Edits to a minibinder against a Hymenobacter HEPN domain protein

The target was a HEPN domain-containing protein from Hymenobacter. Its site combined aromatic and acidic side chains on helices with neighbouring loops. All structures and outcomes here were computed, and none was tested experimentally.

Target sequence: MSTPEDAFQAAYYYSCLYNSLALFAASPSYLHSLAGPVFDPVFELESEYEYAFNEPVFEANFRHGKVSKALRNDLLAFKSQVDAVPASLWRWESIVVHSTWAAIRLAAEELLVKLGESRRTYDADFTTIIPA

Starting binder, 70 residues: MTLKEFIEKKLTKEQAKESLKKLEELGVDESKDTYSEIKKKLKMPGPLNYEELMLVIQIKEVVKEYALEQ

This is the structural model for those sequences.
Amino acid sequence: MSTPEDAFQAAYYYSCLYNSLALFAASPSYLHSLAGPVFDPVFELESEYEYAFNEPVFEANFRHGKVSKALRNDLLAFKSQVDAVPASLWRWESIVVHSTWAAIRLAAEELLVKLGESRRTYDADFTTIIPA
Amino acid sequence: MTLKEFIEKKLTKEQAKESLKKLEELGVDESKDTYSEIKKKLKMPGPLNYEELMLVIQIKEVVKEYALEQ
């Protein structure tokens, strides 16, 4: 019972999850390369995460079948890991050197592999991920 | 050029009216909000229906263009 509108919504919410994981998996060098007038790496990392893992948005991925339900617990464990990061570590200097962020990068990379994703680039124009 | 004027220039009359109404509803202050802050204000609890998603996408794109031209 999927409509074209449901397919568009599914692709949109999946793109949010993908972009969040791609940013967490990104090297500090790659994150730095994204910085500009329309992208603040620390602000975007946090805001992309908050939206993608907001319960209605996050759960849509399983409801629409874009993400296997078998991965739900792995993704929730990742969410718990990110939620445990103290506010004081949400700064560029920490992202570059702190072991907490290194562990998060590894966890995000493993999730992207489990999702079957070969891409690692952030898609700032999420419309390029969503079918025209 | 203001963000309002830019939106009115880039979009159809109907699209611009709809976009400006949404920005006003969300409390966007073009004199103070950065593109990132506007993006955050556009994040609404999901799931959004198709028309709501298309409106959000439209606004993000036009405001991005405006920010890059500043």
């Amino acid at each position: 019972m999927s409509t074209p509108e449901d397919a568009f919504q599914a692709a949109y919410y999946y793109s949010c999850l993908y972009n969040s994981l791609a940013l967490f998996a990104a090297s500090p060098s790659y994150l730095h390369s994204l910085a500009g007038p329309v992208f603040d790496p620390v602000f975007e990392l946090e805001s992309e995460y908050e939206y993608a893992f907001n319960e209605p948005v996050f759960e849509a991925n399983f409801r629409h079948g874009k993400v296997s339900k078998a991965l739900r617990n792995d993704l929730l464990a990742f969410k718990s890991q990110v939620d445990a990061v103290p506010a004081s570590l949400w700064r560029w200097e920490s992202i570059v050197v702190h072991s907490t962020w290194a562990a998060i990068r590894l966890a995000a990379e493993e999730l992207l592999v489990k999702l079957g994703e070969s891409r690692r680039t952030y898609d700032a124009d999420f419309t390029t991920i969503i079918p025209a | 050029m203001t963000l309002k004027e830019f939106i009115e220039k880039k979009l159809t009359k109907e699209q611009a009216k709809e976009s400006l109404k949404k920005l006003e509803e969300l409390g966007v202050d073009e004199s103070k909000d950065t593109y990132s802050e506007i993006k955050k204000k556009l994040k609404m609890p999901g799931p959004l229906n198709y028309e709501e998603l298309m409106l959000v996408i439209q606004i993000k794109e036009v405001v991005k263009e405006y920010a890059l031209e500043q």

Initially, binder helix 3 lay against target Val38, Phe43, Glu44 and Tyr51, the following loop against Gln9 and Tyr13, and helix 4 against Phe8, Tyr12 and Val38. Each mutant was made from the running best and compared with it. Edited residues are always the binder's, and the residues they contact are the target's.

Once phenylalanine in place of Gly46 and lysine in place of Glu61 were introduced, predicted binding was about the same, and the starting design remained the running best. The new ring rested on target Pro56, which glycine had only grazed. Lys61 removed a like-charge pairing with target Asp125 but found no lasting partner.

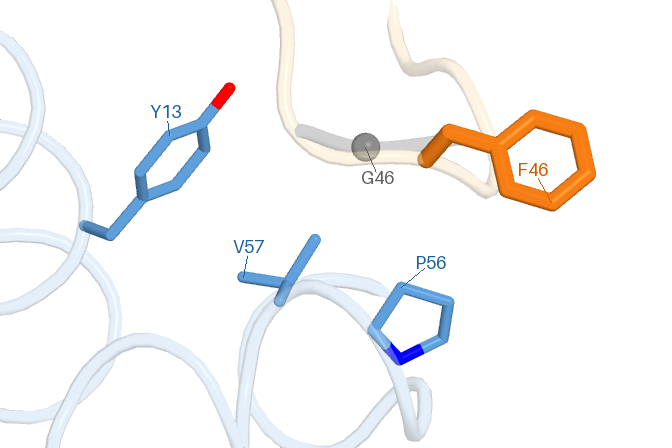
Phenylalanine in place of Gly46 near target Tyr13, Pro56 and Val57, with the old side chain gray, the new one orange and target residues blue. Here and below, any dashes link polar atoms that lie close in one sampled model; the text goes by what most predictions agree on, which may be fewer bonds.

With arginine in place of Tyr35 and aspartate in place of Ser36, predicted binding went down. Arg35 gave up tyrosine's packing on target Val38. Asp36 still touched Phe43 but lost serine's hydrogen bond to Glu44, plausibly because two carboxylates pair poorly.

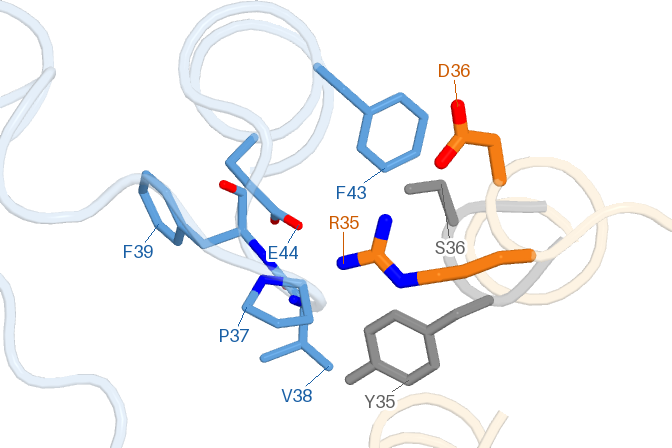
Arginine in place of Tyr35 and aspartate in place of Ser36 near target Pro37, Val38, Phe43 and Glu44, with the old binder laid onto the new pose.

For lysine in place of Ile57, modelled affinity was lower. Isoleucine, in helix 4, had packed against target Phe8 and Tyr12, whereas lysine lay against Thr128. Binder Met54 also lost Phe8. This aromatic patch probably suited a hydrophobic side chain better than a charged one.

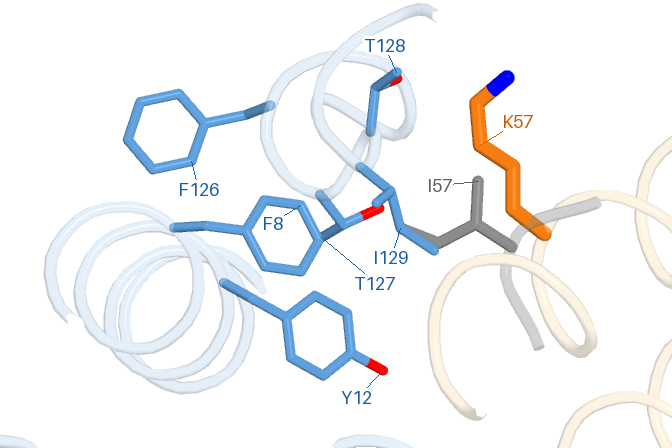
Lysine in place of Ile57 near target Phe8, Tyr12 and Thr128.

When methionine in place of Lys39 was combined with threonine in place of Ile57, predicted binding fell. Methionine could not keep the salt bridge to target Glu44, and the smaller, polar threonine traded Phe8 and Tyr12 for Ile129. Either loss could have mattered.

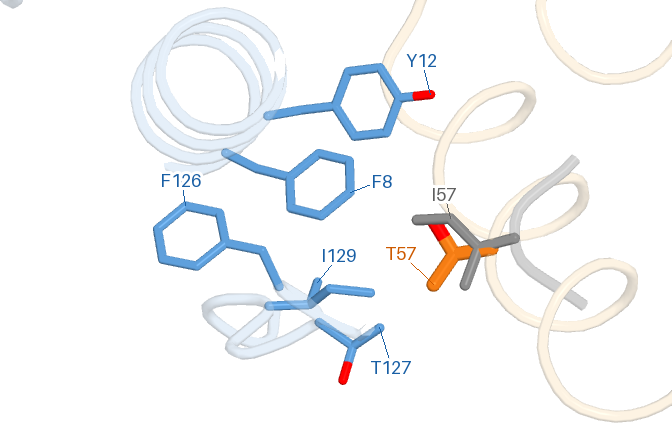
Threonine in place of Ile57 near target Phe8, Tyr12 and Ile129.

The mutant with histidine in place of Ser36, proline in place of Gly46, phenylalanine in place of Tyr50 and alanine in place of Lys60 was predicted to bind better and became the running best. His36 lost the Glu44 hydrogen bond but spread over target Val38, Phe39, Asp40 and Phe43. Pro46 packed on Tyr51, Asn54 and Val57, where glycine had offered little. Phe50 kept Glu5 and Phe8, and position 60 contributed little before or after. Broader packing may explain the gain, though no edit was isolated.

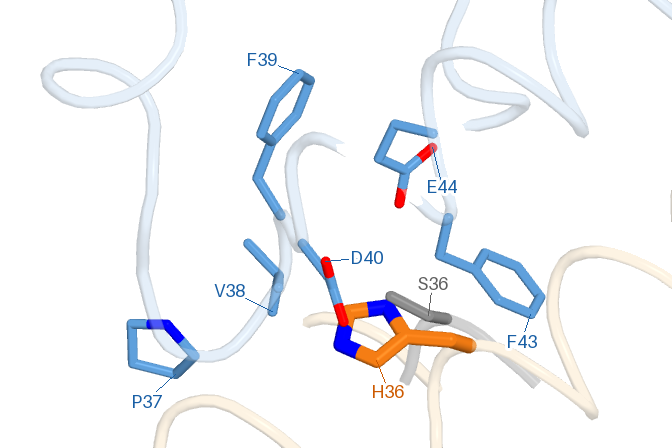
Histidine in place of Ser36 near target Val38, Phe39, Asp40, Phe43 and Glu44.

Once glutamate in place of Tyr35 and asparagine in place of Leu48 were introduced, the design became a weaker binder in the prediction. Glu35 touched target Phe43 instead of Val38. Asn48 met Glu5 and hydrogen-bonded to Gln9, which leucine had only brushed, but the binder shifted and its Pro46 lost target Tyr51.

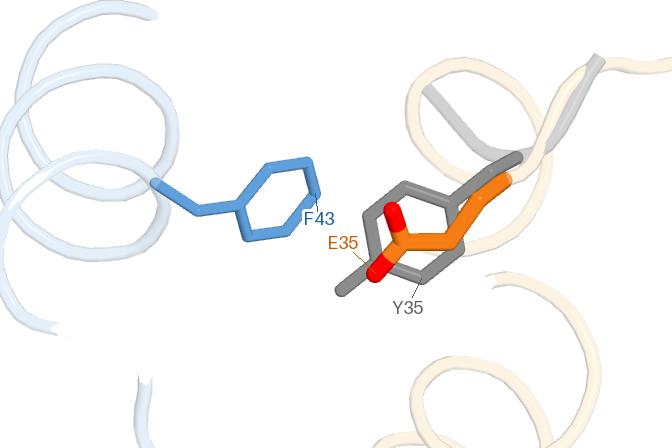
Glutamate in place of Tyr35 near target Phe43, with the old binder laid onto the new pose.

With alanine in place of Pro47, predicted binding went up, and the edit was carried forward. This loop residue kept its backbone hydrogen bond to target Tyr13 but stopped packing on Tyr51. Binder Leu48 gained a backbone hydrogen bond to Gln9 and contact with Pro56, while binder Lys64 formed a salt bridge with Asp125. Removing proline's rigid ring may have let the loop settle better.

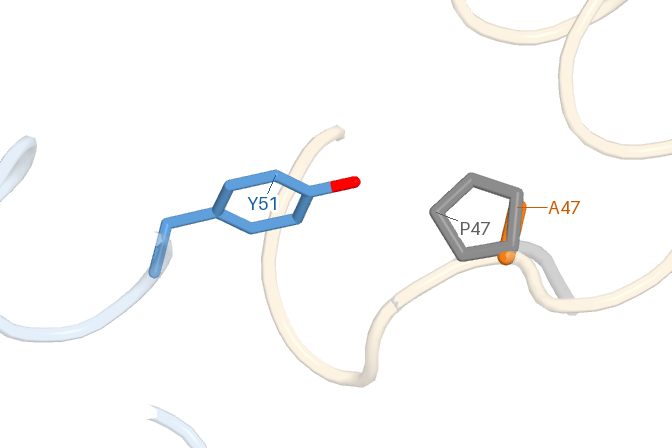
Alanine in place of Pro47 near target Tyr51.

For phenylalanine in place of Leu48 with histidine in place of Met54, modelled affinity was much lower. Phe48 kept the backbone bond to target Gln9 but lost Pro56, and the more polar His54 scarcely reached Phe8, where methionine had packed. Binder Met44 and Pro46 both lost target Tyr51, suggesting a wider disturbance of the loop.

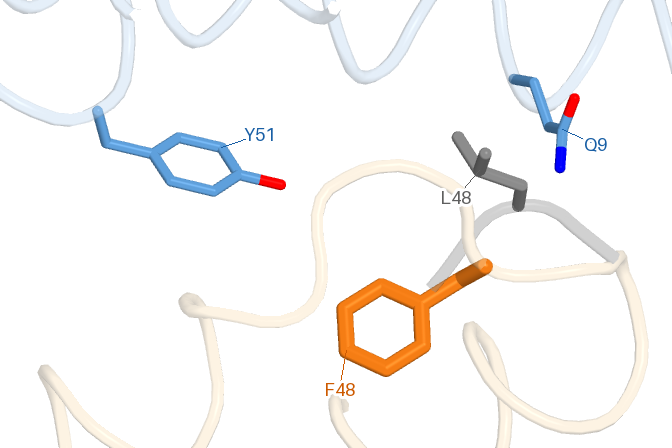
Phenylalanine in place of Leu48 near target Gln9 and Tyr51, with the old binder laid onto the new pose.

When the binder received leucine in place of Lys39, glutamine in place of Ala47, valine in place of Leu48 and isoleucine in place of Leu68, predicted binding stayed about level, and the running best was retained. The loop's backbone bonds to target Tyr13 and Gln9 survived, as they needed no particular side chain, and Ile68 still covered Val38. Contacts with Pro56 and Pro37 and the Glu44 salt bridge disappeared at no evident net cost.

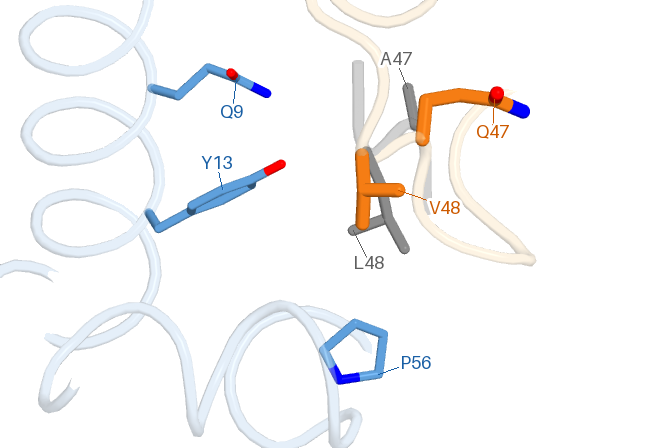
Glutamine in place of Ala47 and valine in place of Leu48 near target Gln9, Tyr13 and Pro56.

The mutant with valine in place of Leu53 was predicted to bind worse and was dropped. The shorter side chain kept target Phe8 and Tyr12 but no longer reached Gln9, so it probably filled this helical surface less well. Binder Leu48 also lost Pro56, and binder Lys64 its salt bridge with Asp125.

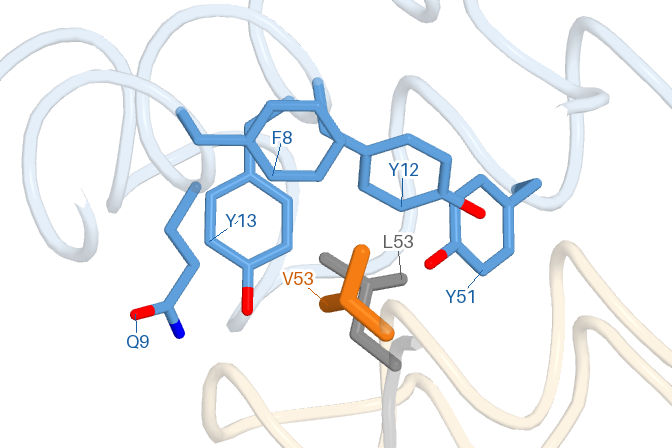
Valine in place of Leu53 near target Phe8, Gln9 and Tyr12.

Once isoleucine in place of Lys43 and asparagine in place of Glu61 were introduced, predicted binding weakened. Lysine had paired its charge with target Glu48 and packed on Tyr51 and Phe126, whereas isoleucine only grazed Tyr51. Asn61 lost glutamate's hydrogen bond to Thr127, and binder Pro46 lost target Tyr51 and Val57.

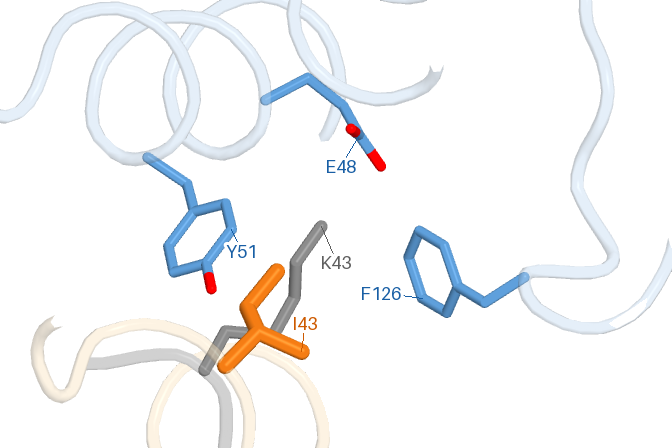
Isoleucine in place of Lys43 near target Glu48, Tyr51 and Phe126.

With serine in place of Ala67, predicted binding went down. Both side chains sat in helix 4 at the fringe of target Val38. Elsewhere, binder Lys39 gained a salt bridge to Glu48 and binder Leu48 lost Pro56. The contacts did not clearly explain the result, though serine generally stabilizes helices less than alanine does.

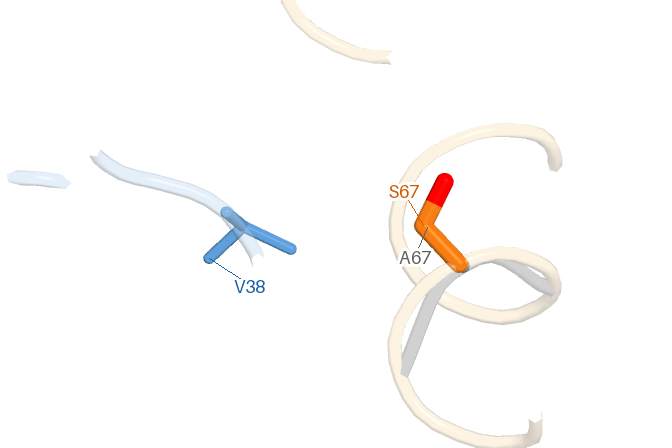
Serine in place of Ala67 near target Val38.

For phenylalanine in place of Val28 with arginine in place of Lys39, modelled affinity was lower. Loop position 28 made no lasting contact either way, and arginine preserved the salt bridge to target Glu44. Any cost seemed indirect, as binder His36 lost target Phe39 and binder Lys64 lost its pairing with Asp125.

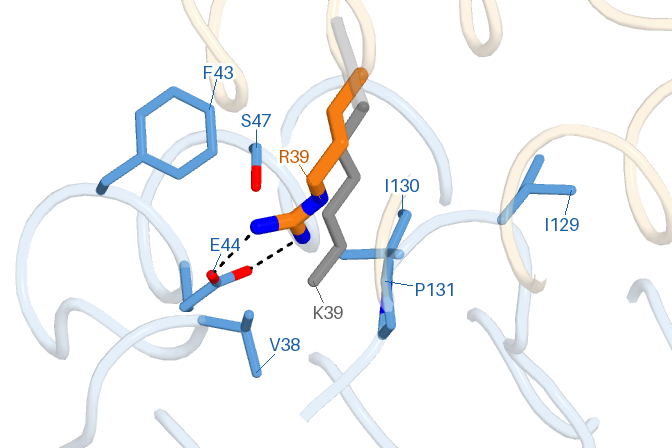
Arginine in place of Lys39 near target Val38, Phe43 and Glu44.

When serine in place of Thr2 was combined with lysine in place of Leu48, predicted binding rose, and this mutant became the running best. Position 2 had no lasting contact before or after, and Lys48 lost leucine's contacts with target Gln9 and Pro56. The backbone bond from binder Ala47 to Tyr13 also vanished. The contacts did not account for the gain.

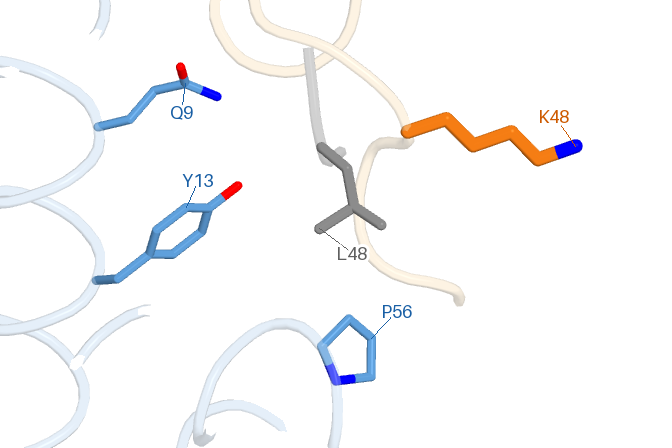
Lysine in place of Leu48 near target Gln9, Tyr13 and Pro56.

The mutant with isoleucine in place of His36 and arginine in place of Phe50 was predicted to bind far worse and was dropped. Ile36 kept target Asp40 and Phe43 but lost Val38. Arg50 touched only Phe8, where phenylalanine had also covered Glu5 and Gln9. The binder shifted, perhaps because packing thinned on both helices together.

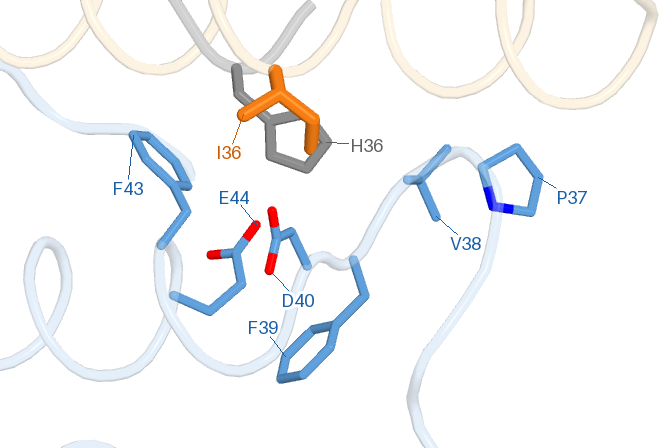
Isoleucine in place of His36 near target Val38, Asp40 and Phe43.

Once glutamate in place of Lys39, isoleucine in place of Lys40, alanine in place of Phe50 and methionine in place of Leu53 were introduced, predicted binding weakened. Glu39 replaced a salt bridge with likely repulsion from target Glu44 and Glu48, and the small Ala50 kept only Glu5. Ile40 still packed on Phe43. Met53 extended from Tyr12 to Phe8, Gln9 and Tyr13, apparently without making up the losses.

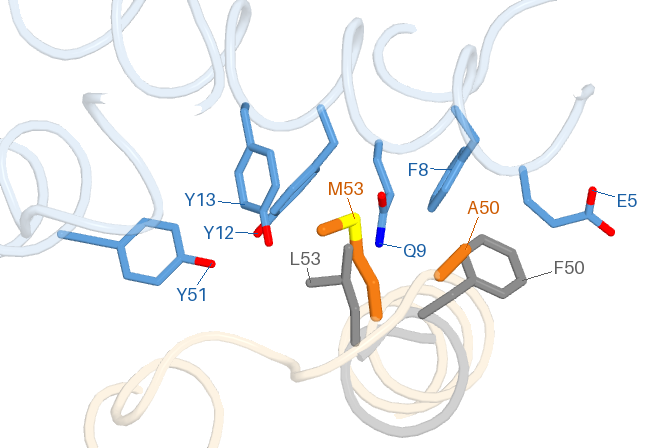
Alanine in place of Phe50 and methionine in place of Leu53 near target Glu5, Phe8, Gln9, Tyr12 and Tyr13.

With arginine in place of Lys39, phenylalanine in place of Met54, arginine in place of Glu61 and serine in place of Ala67, predicted binding went down sharply. Arg39 added target Glu48 and Tyr122 to its Glu44 contact. Arg61 hydrogen-bonded to the backbone of Asp125, Ile130 and Pro131, where glutamate had simply touched Ile130, and Ser67 remained peripheral. However, Phe54 left Phe8 for Ile130, and binder Pro46 lost Tyr51 and Asn54. The lost packing may have outweighed the new polar bonds.

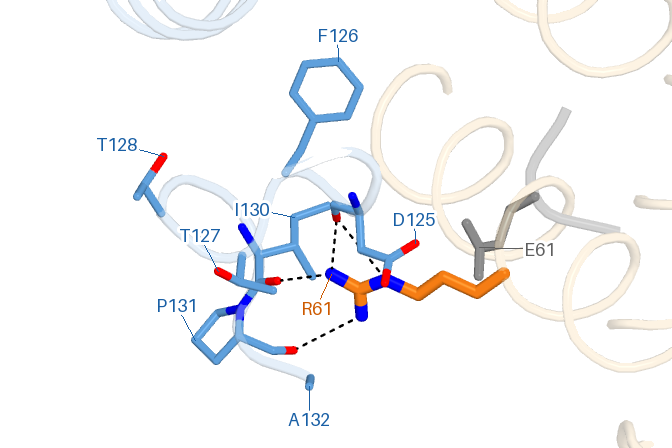
Arginine in place of Glu61 near target Asp125, Ile130 and Pro131.

For methionine in place of His36 with methionine in place of Glu61, modelled affinity was higher, and both edits were kept. Met36 retained target Val38 and Phe43 and exchanged Asp40 for Phe39 and Glu44, plausibly because a flexible nonpolar chain suited this largely hydrophobic patch. Met61 lost Ile130 but removed an acid from near Asp125, and binder Lys64 regained its salt bridge there. Either edit could have helped.

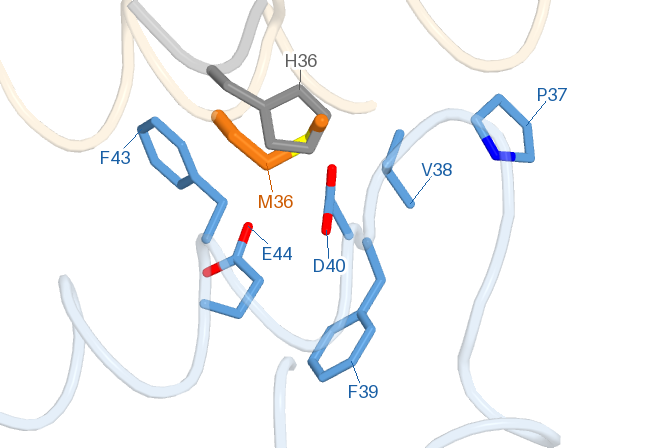
Methionine in place of His36 near target Val38, Phe39, Asp40, Phe43 and Glu44.

When the binder received aspartate in place of Tyr35, phenylalanine in place of Met44, aspartate in place of Asn49 and glycine in place of Leu68, predicted binding fell steeply. Asp35 and Gly68 both gave up packing on target Val38. Phe44 kept Tyr51 but traded Asn54 for Glu50, and position 49 still only brushed Gln9. Uncovering Val38 and adding negative charge against an acidic target may both have hurt.

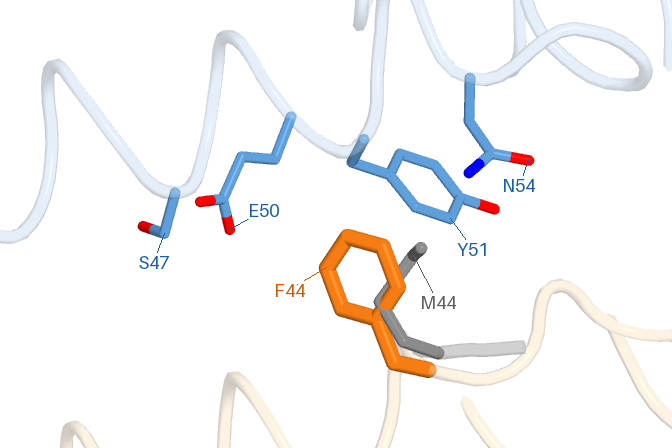
Phenylalanine in place of Met44 near target Glu50, Tyr51 and Asn54.

The best design overall was the mutant that introduced Met36 and Met61. It also carried Ser2, Pro46, Ala47, Lys48, Phe50 and Ala60, and was predicted to bind far better than the start, with a confidently modelled interface.

Final sequence: MSLKEFIEKKLTKEQAKESLKKLEELGVDESKDTYMEIKKKLKMPPAKNFEELMLVIQIAMVVKEYALEQ

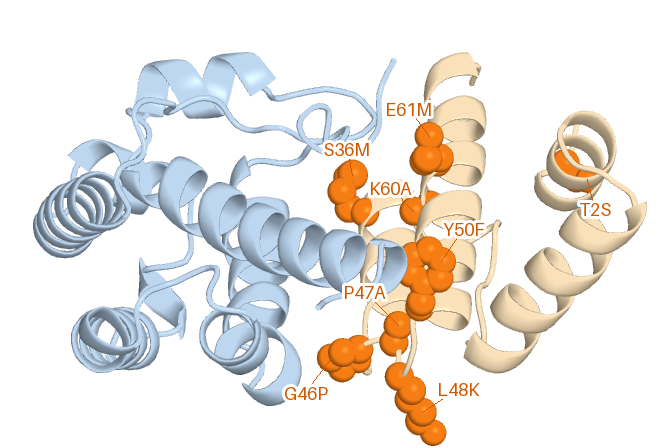
The final complex, with the target pale blue, the binder pale orange and side chains that differ from the start as orange spheres.

The predictions favored hydrophobic cover for the target's exposed rings. Binder Phe50, Leu53, Met54 and Ile57 gathered around target Phe8 and Tyr12, with single edits supporting leucine over valine at 53 and isoleucine over lysine at 57. Binder Tyr35, Met36 and Leu68 covered target Val38, and Met36 also reached Phe39 and Phe43. In the loop, binder Met44 and Pro46 packed on target Tyr51 and Asn54, while alanine was preferred to proline at 47.

Around these patches, the favored designs placed binder Lys39, Lys40, Lys43 and Lys64 opposite target Glu44, Glu48, Glu50 and Asp125, although one mutant lacking Lys39 held level. The predictions argued against acids in the target-facing positions 35, 36 and 39, small or charged replacements around Phe8, serine at 67, and edits that pulled Pro46 off target Tyr51. Most of these preferences came from combined edits, so they were less certain for any single position.